Biochemist: The target is an Ig-like domain-containing protein from Pseudomonadota.

Target sequence: MTNTVPVADGEIVTTPEDTAIGGELLTNDRDPDGDPLHIAGFTVGGQTYQPGDTARLPGVGALTVNRDGSYRFTPVADWNGTAPVVTYTVSDGNDGGTATALLVITVT

Starting nanobody, numbered sequentially along the chain: DVQLQASGGGSVQAGGSLRLSCVASQNISRFLILGWYRQVPGSQRERVALIALDEIFYAGSVEGRFTISRDNAKNSIYLQMNNLKPEDSAVYYCRARTPGDYWGQGTQVTVSS

Structural biologist: Every structure and binding outcome here is a computed prediction, not a measurement.

Biochemist: The first round changes the binder's Phe57 to Ser, Arg97 to Leu and Thr98 to Trp. Is this variant a stronger binder than the starting design?

Structural biologist: No, it is predicted to be far weaker. Originally, Phe57 in CDR2 rests against the target's Leu102, while in CDR3 Arg97 lies against the target's Ile12 and Thr98 grazes it. The variant has no reliable placement on the target, and this round cannot separate the edits. The starting design remains our template, the best so far.

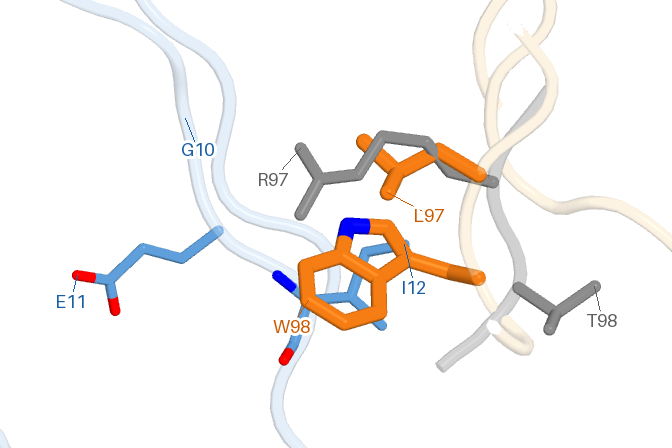
Thr98 to Trp and Arg97 to Leu, overlaid on the earlier pose, with old side chains gray, new ones orange, and target Gly10, Glu11 and Ile12 blue. Throughout, dashed lines are the polar contacts of just the one model drawn; some don't hold up in repeat predictions, and the text doesn't count them.

Biochemist: Is Phe57 to Ser alone tolerated without loss of affinity?

Structural biologist: Yes, and predicted affinity even improves. Serine keeps the contact with target Leu102 and adds hydrogen bonds to the backbone and side chain of target Thr100. A small polar residue seems to suit this strand. Elsewhere, binder Ile33, Tyr37 and Glu55 gain contacts with target Gly10, Asp9 and Val85 respectively, while binder Leu53 leaves target Thr82. Ser57 joins the template.

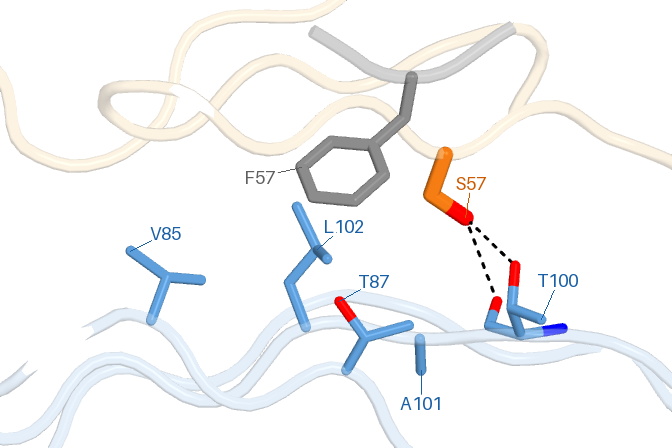
Phe57 to Ser, with target Thr100, Ala101 and Leu102.

Biochemist: Are Ala52 to Ser, Tyr58 to Arg and Thr98 to Tyr together good or bad news for binding?

Structural biologist: Very bad news, by the prediction. In the template, Ala52 sits against target Val85, while Tyr58 and Thr98 only brush target Thr100 and Ile12. No convincing complex emerges for the variant, so there are no new contacts to interpret.

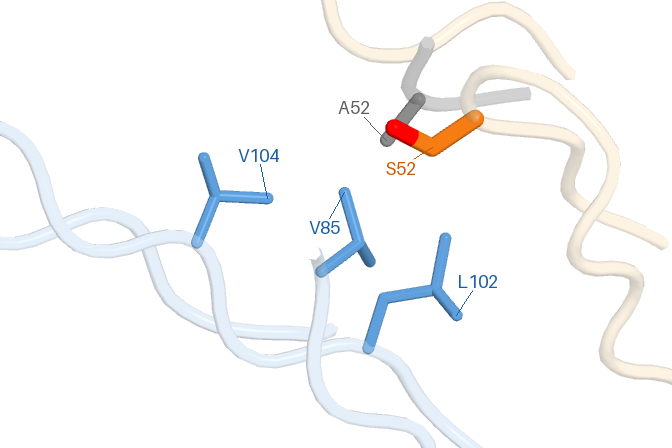
Ala52 to Ser, with target Val85, Leu102 and Val104.

Biochemist: How does Thr98 to Tyr by itself change binding?

Structural biologist: It sharply erodes predicted binding. Threonine hardly reaches target Ile12, yet with tyrosine the binder cannot be placed reliably. Perhaps a large ring crowds the interface or reshapes CDR3. This edit could account for the previous round, though that does not clear the other edits there.

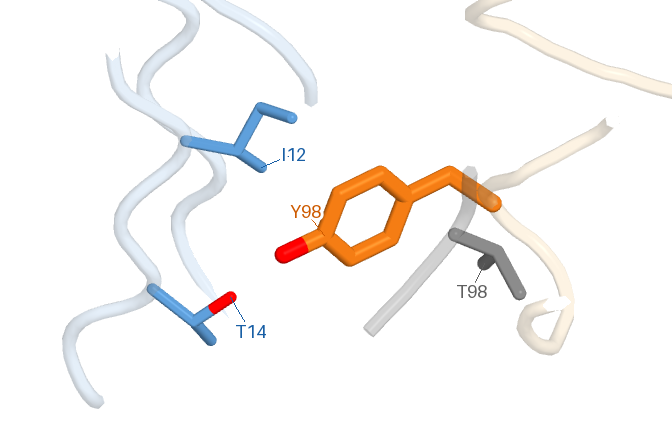
Thr98 to Tyr, with target Ile12 and Thr14.

Biochemist: Is the Arg97 to Leu variant a stronger binder than the template?

Structural biologist: No, it is modelled as much weaker. The template's Arg97 lies along target Ile12 and hydrogen-bonds to the backbone of target Gly10. Leucine is hydrophobic and its side chain cannot donate that bond, which may be why no dependable binding arrangement appears.

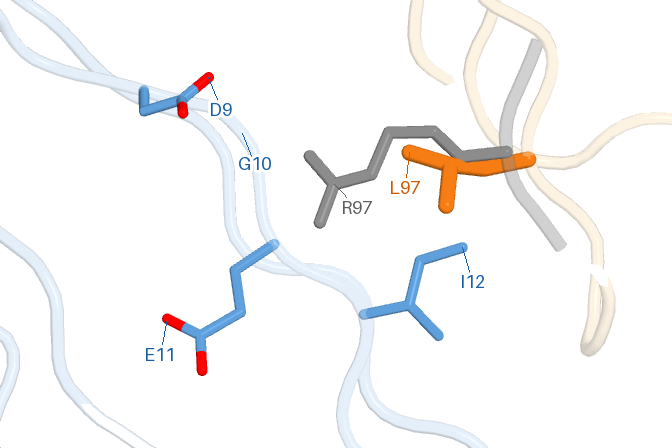
Arg97 to Leu, with target Asp9, Gly10, Glu11 and Ile12.

Biochemist: Are Leu53 to Tyr, Tyr58 to Val and Thr98 to Ser tolerated together?

Structural biologist: Yes, and computed affinity rises. Leu53 touches target Val85, whereas Tyr53 spans both Val85 and Thr82. Binder positions 58 and 98 still only skim target Thr100 and Ile12. The ring's longer reach is a plausible cause, but no edit is isolated here. All three enter the template.

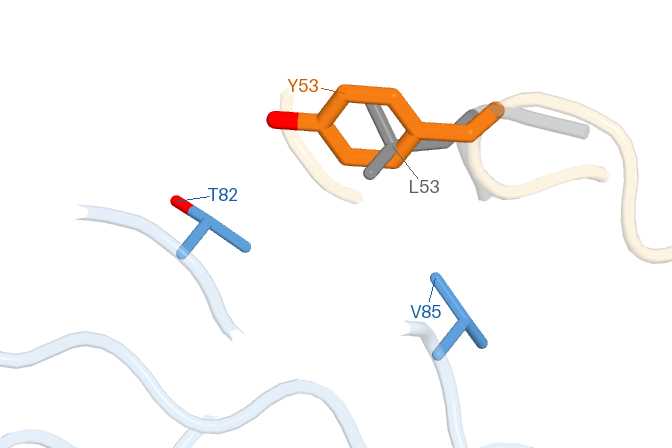
Leu53 to Tyr, with target Thr82 and Val85.

Biochemist: Is Leu50 to Asp good or bad news for binding?

Structural biologist: Good news, in the prediction. Leu50 in CDR2 makes only glancing contact with target Asp9, Gly10 and Leu102. Asp50 puts a negative charge near that same Asp9, which would normally be unfavorable, so its own contacts do not explain the gain. However, binder Arg97 now forms a salt bridge with Asp9, and the new acid may help position it. The template takes Asp50.

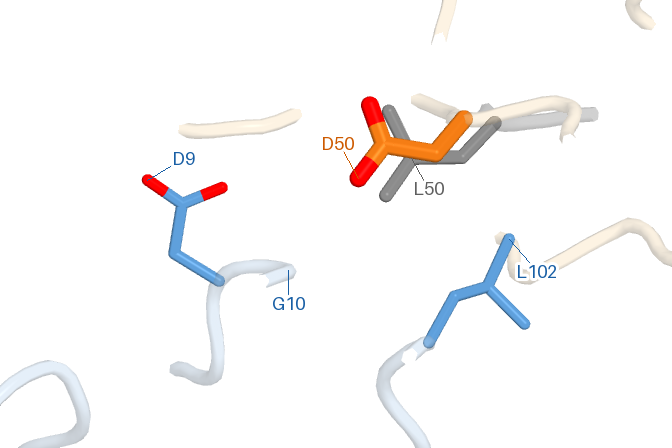
Leu50 to Asp, with target Asp9, Gly10 and Leu102.

Biochemist: Explain briefly how Asp50 to Glu, Ile51 to Leu and Ser98 to Thr change binding.

Structural biologist: They leave predicted binding about as it is. Glu50 hydrogen-bonds to the backbone of target Gly10, but binder Arg97 loses its salt bridge to target Asp9, and these changes may offset each other. Binder positions 51 and 98 stay at the fringe, by target Leu102 and Ile12. The template is unchanged.

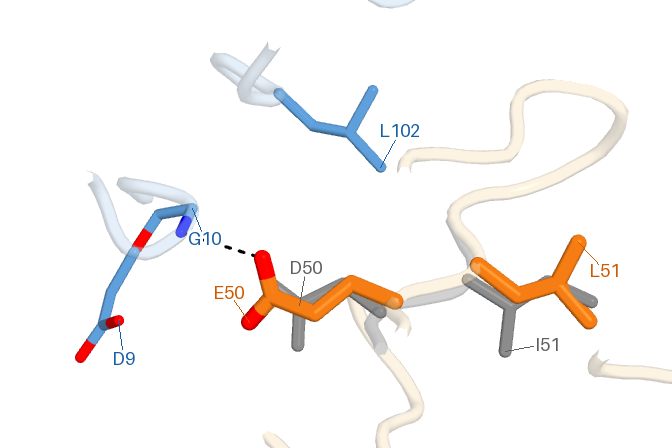
Asp50 to Glu and Ile51 to Leu, with target Asp9, Gly10 and Leu102.

Biochemist: Do Ala52 to Tyr, Ile56 to Trp and Arg95 to Tyr make a stronger binder than the template?

Structural biologist: No, a far weaker one is predicted. The template's Ala52 meets target Val85, Ile56 grazes target Leu102, and Arg95 in CDR3 forms a salt bridge with target Asp9. The variant yields no trustworthy complex. Added aromatic bulk, the missing charge or both could be responsible.

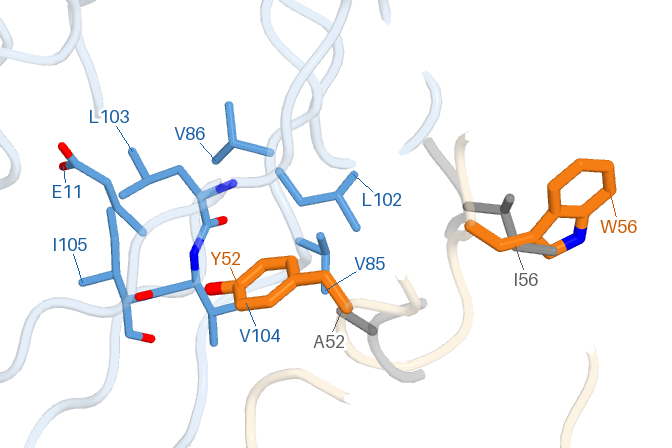
Ala52 to Tyr and Ile56 to Trp, overlaid on the earlier pose, with target Val85, Leu102 and Val104.

Biochemist: Is Arg95 to Glu tolerated without loss of affinity?

Structural biologist: No, predicted affinity drops. The salt bridge to target Asp9 disappears, and Glu95 finds no lasting partner. Binder Tyr37 and Arg97 also lose their bonds to Asp9, suggesting that the charge reversal unsettles the whole polar cluster. A new hydrogen bond from binder Gln44 to target Arg30 apparently does not compensate.

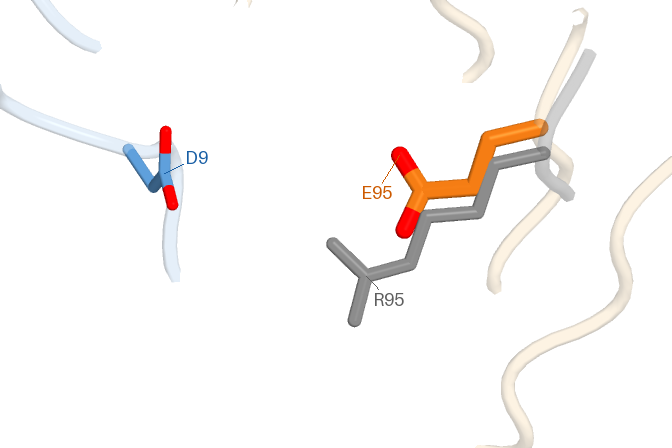
Arg95 to Glu, with target Asp9.

Biochemist: Is a round of Tyr53 to Leu, Ser57 to Tyr and Ser98 to Thr good or bad news?

Structural biologist: It is very bad news for modelled binding. The template's Tyr53 covers target Thr82 and Val85, Ser57 bonds to target Thr100, and Ser98 scarcely meets target Ile12. The variant has no credible docked position. I suspect the ring at 57, since serine outperforms phenylalanine there, but the edits are confounded.

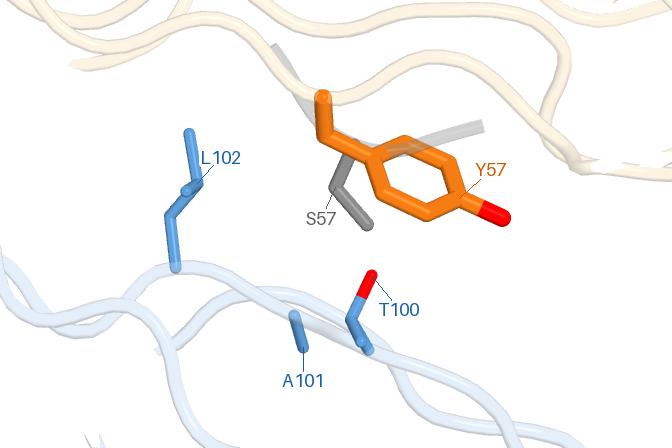
Ser57 to Tyr, with target Thr100, Ala101 and Leu102.

Biochemist: What does Ala52 to Val do to binding?

Structural biologist: It greatly weakens predicted binding. Alanine touches target Val85, and valine reaches Leu102 and Val104 as well. But binder Tyr53 comes off Val85, and binder Leu32 loses target Thr106. The branched side chain may act as a wedge, gaining contacts at the expense of the surrounding fit.

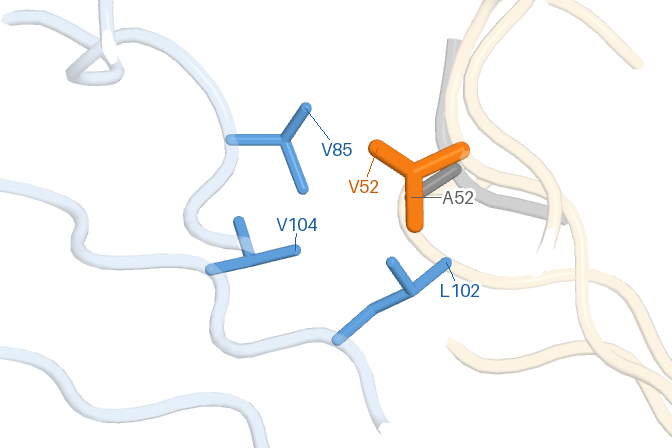
Ala52 to Val, with target Val85, Leu102 and Val104.

Biochemist: Is the Ser57 to His variant stronger than the template?

Structural biologist: No, it is computed to bind far more weakly. Histidine keeps the hydrogen bonds to target Thr100, but leans on that residue instead of Leu102. Binder Arg47 gains contact with target Ala101, while binder Leu32 loses target Thr106. The larger residue may shift the binder, though these modest changes do not fully explain so large a drop.

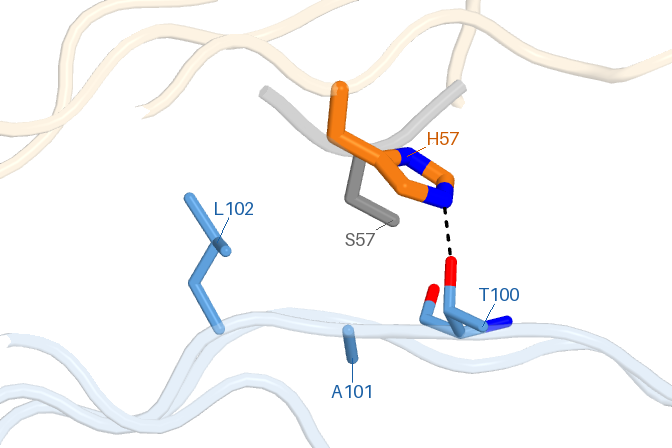
Ser57 to His, with target Thr100, Ala101 and Leu102.

Biochemist: Is Asp50 to Lys tolerated?

Structural biologist: No, expected affinity falls steeply. Asp50 sits near the like-charged target Asp9, so lysine looks complementary on paper, yet the variant cannot be positioned with confidence. Binder Arg47, Arg95 and Arg97 already surround Asp9, and another positive charge may disrupt a cluster that an acid helps balance.

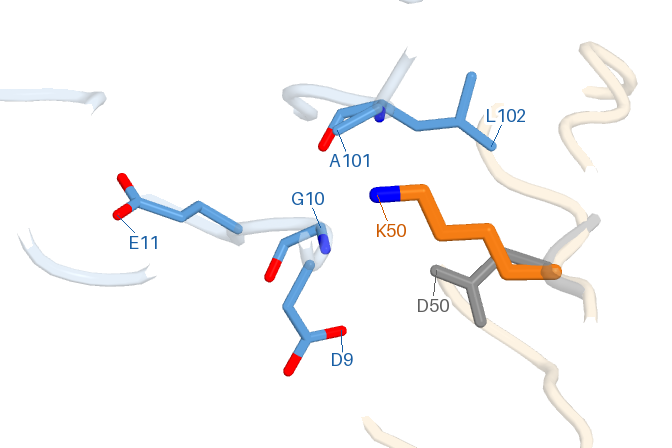
Asp50 to Lys, overlaid on the earlier pose, with target Asp9, Gly10 and Leu102.

Biochemist: Is Leu32 to Arg good or bad news for binding?

Structural biologist: Very bad news, according to the prediction. Leu32 in CDR1 nestles against target Ile12, Val104 and Thr106. Arginine still meets Ile12 and Val104 and hydrogen-bonds to Thr106, while binder Ser98 settles against Ile12. Placing a charge on this largely hydrophobic patch probably costs more than the new bond returns.

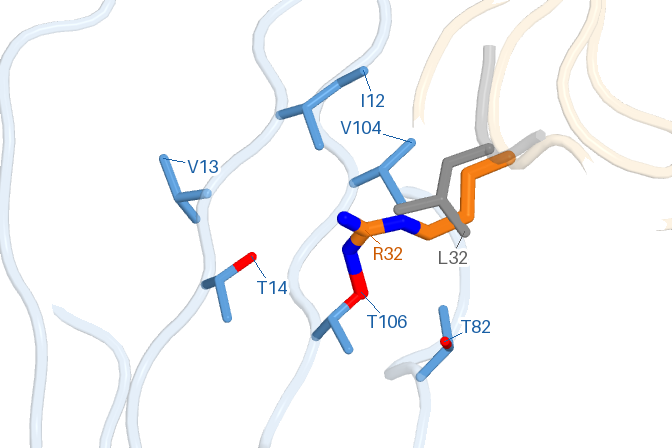
Leu32 to Arg, with target Ile12, Val104 and Thr106.

Biochemist: How do Ala52 to Ile, Ser57 to His and Arg95 to Lys change binding?

Structural biologist: They severely erode modelled binding. The template residues engage target Val85, Thr100 and Asp9 respectively, and the variant gives no reliable complex. His57 is already unfavorable alone, and Ile52 is larger than the poorly accepted valine, so this round cannot tell us whether lysine could replace Arg95.

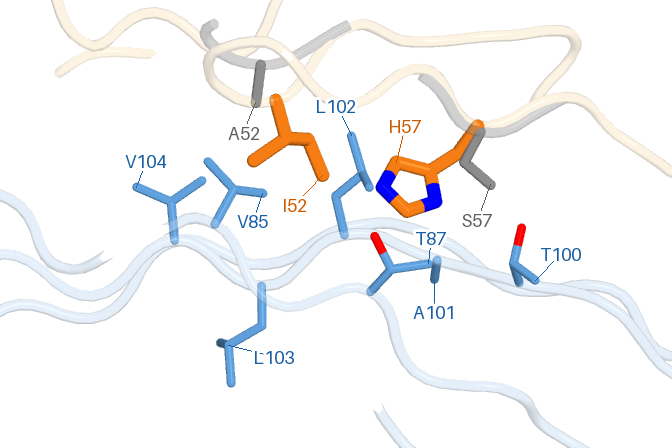
Ala52 to Ile and Ser57 to His, overlaid on the earlier pose, with target Val85, Thr100 and Leu102.

Biochemist: Does Ser57 to Trp make a stronger binder than the template?

Structural biologist: No, it is predicted to be much weaker. Serine fits against target Thr100 and Leu102, whereas with tryptophan no convincing placement emerges. The bulky ring system probably prevents a close approach to that strand.

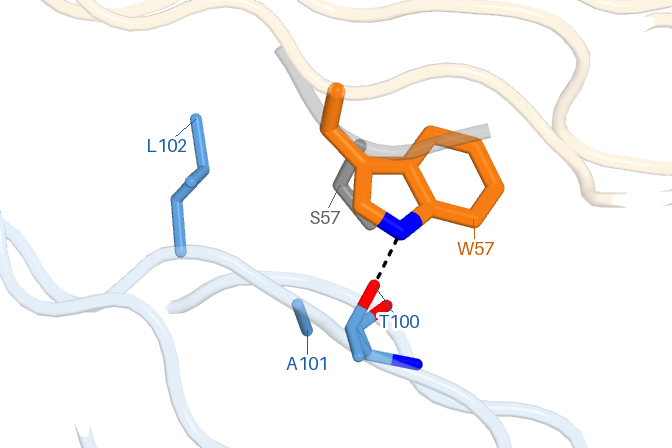
Ser57 to Trp, with target Thr100, Ala101 and Leu102.

Biochemist: Are Asp50 to Leu, Tyr53 to Leu and Ser57 to His tolerated together?

Structural biologist: No, there is a large loss of computed affinity. Leu50 rests on target Leu102, and Leu53 retains target Thr82 and Val85. His57 touches Leu102 but lacks serine's hydrogen bonds to target Thr100, and binder Arg47 loses its bond to the backbone of target Ala8. The loss agrees with the single edits, which favor Asp50 over leucine and Ser57 over histidine.

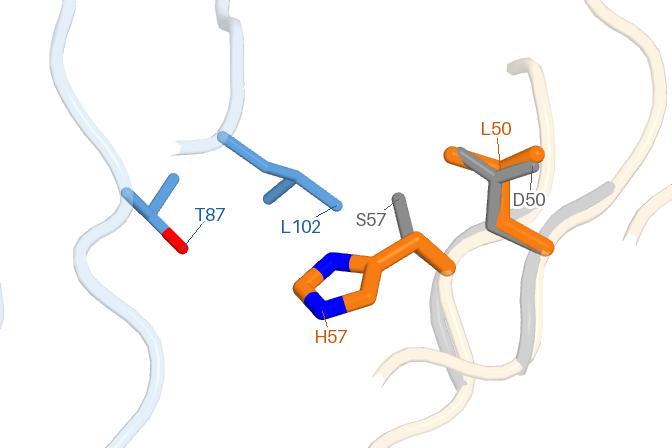
Ser57 to His and Asp50 to Leu, with the old binder overlaid on the new pose beside target Thr87 and Leu102.

Biochemist: Is Ser57 to Lys good or bad news for binding?

Structural biologist: The prediction makes it very bad news. In place of serine's close fit with target Thr100 and Leu102, there is no dependable complex. Lysine has no ring, so the difficulty at this position may be size in general, although its charge could contribute.

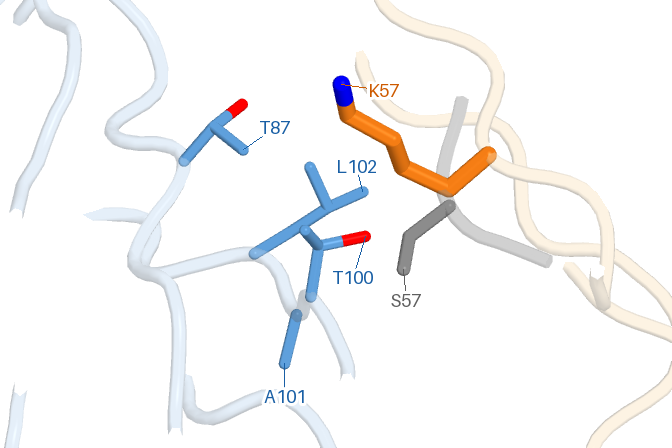
Ser57 to Lys, with target Thr87, Thr100, Ala101 and Leu102.

Biochemist: Which design is best overall?

Structural biologist: The template from round seven, carrying Leu50 to Asp, Leu53 to Tyr, Phe57 to Ser, Tyr58 to Val and Thr98 to Ser. It is predicted to bind far better than the starting design, with moderate confidence in the modelled interface.

Its sequence is: DVQLQASGGGSVQAGGSLRLSCVASQNISRFLILGWYRQVPGSQRERVADIAYDEISVAGSVEGRFTISRDNAKNSIYLQMNNLKPEDSAVYYCRARSPGDYWGQGTQVTVSS

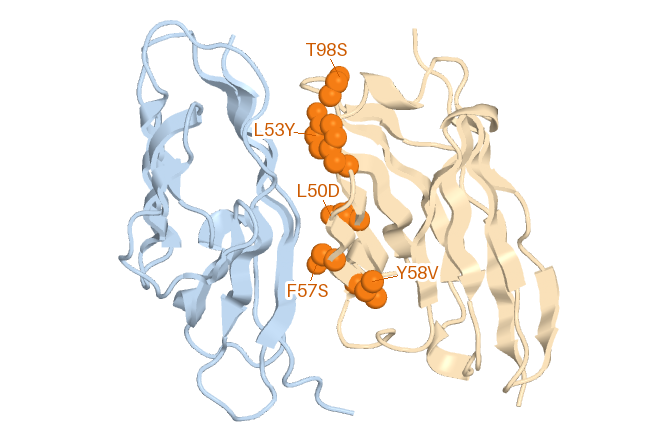
The whole final complex, with the target pale blue, the binder pale orange, and side chains that differ from the start as orange spheres.

Biochemist: What does this target want from a binder?

Structural biologist: Around the target's Asp9 loop, the predictions favor a polar network. Binder Arg95 and Arg97 form salt bridges to Asp9, framework Tyr37 hydrogen-bonds to it, and framework Arg47 bonds to the backbone of target Ala8 and Thr100. Despite the like charge, they favor an acid at binder position 50: aspartate beats leucine and lysine, and a variant containing glutamate does about as well.

On the neighboring hydrophobic surface, they favor a snug, uncharged fit. Binder Leu32 and Ile33 cover target Ile12 and Val104, and a small Ala52 meets target Val85. Binder Tyr53 spans target Thr82 and Val85, though its benefit appears only alongside other edits. At binder position 57, serine, hydrogen-bonded to target Thr100, is preferred to every larger residue tried.

The predictions disfavor extra bulk at binder positions 52 and 57, a large ring at 98, positive charge at 32 or 50, glutamate at 95 and leucine at 97. Added contacts alone are a poor guide, since Val52 and Arg32 both make new ones and are predicted to bind far worse.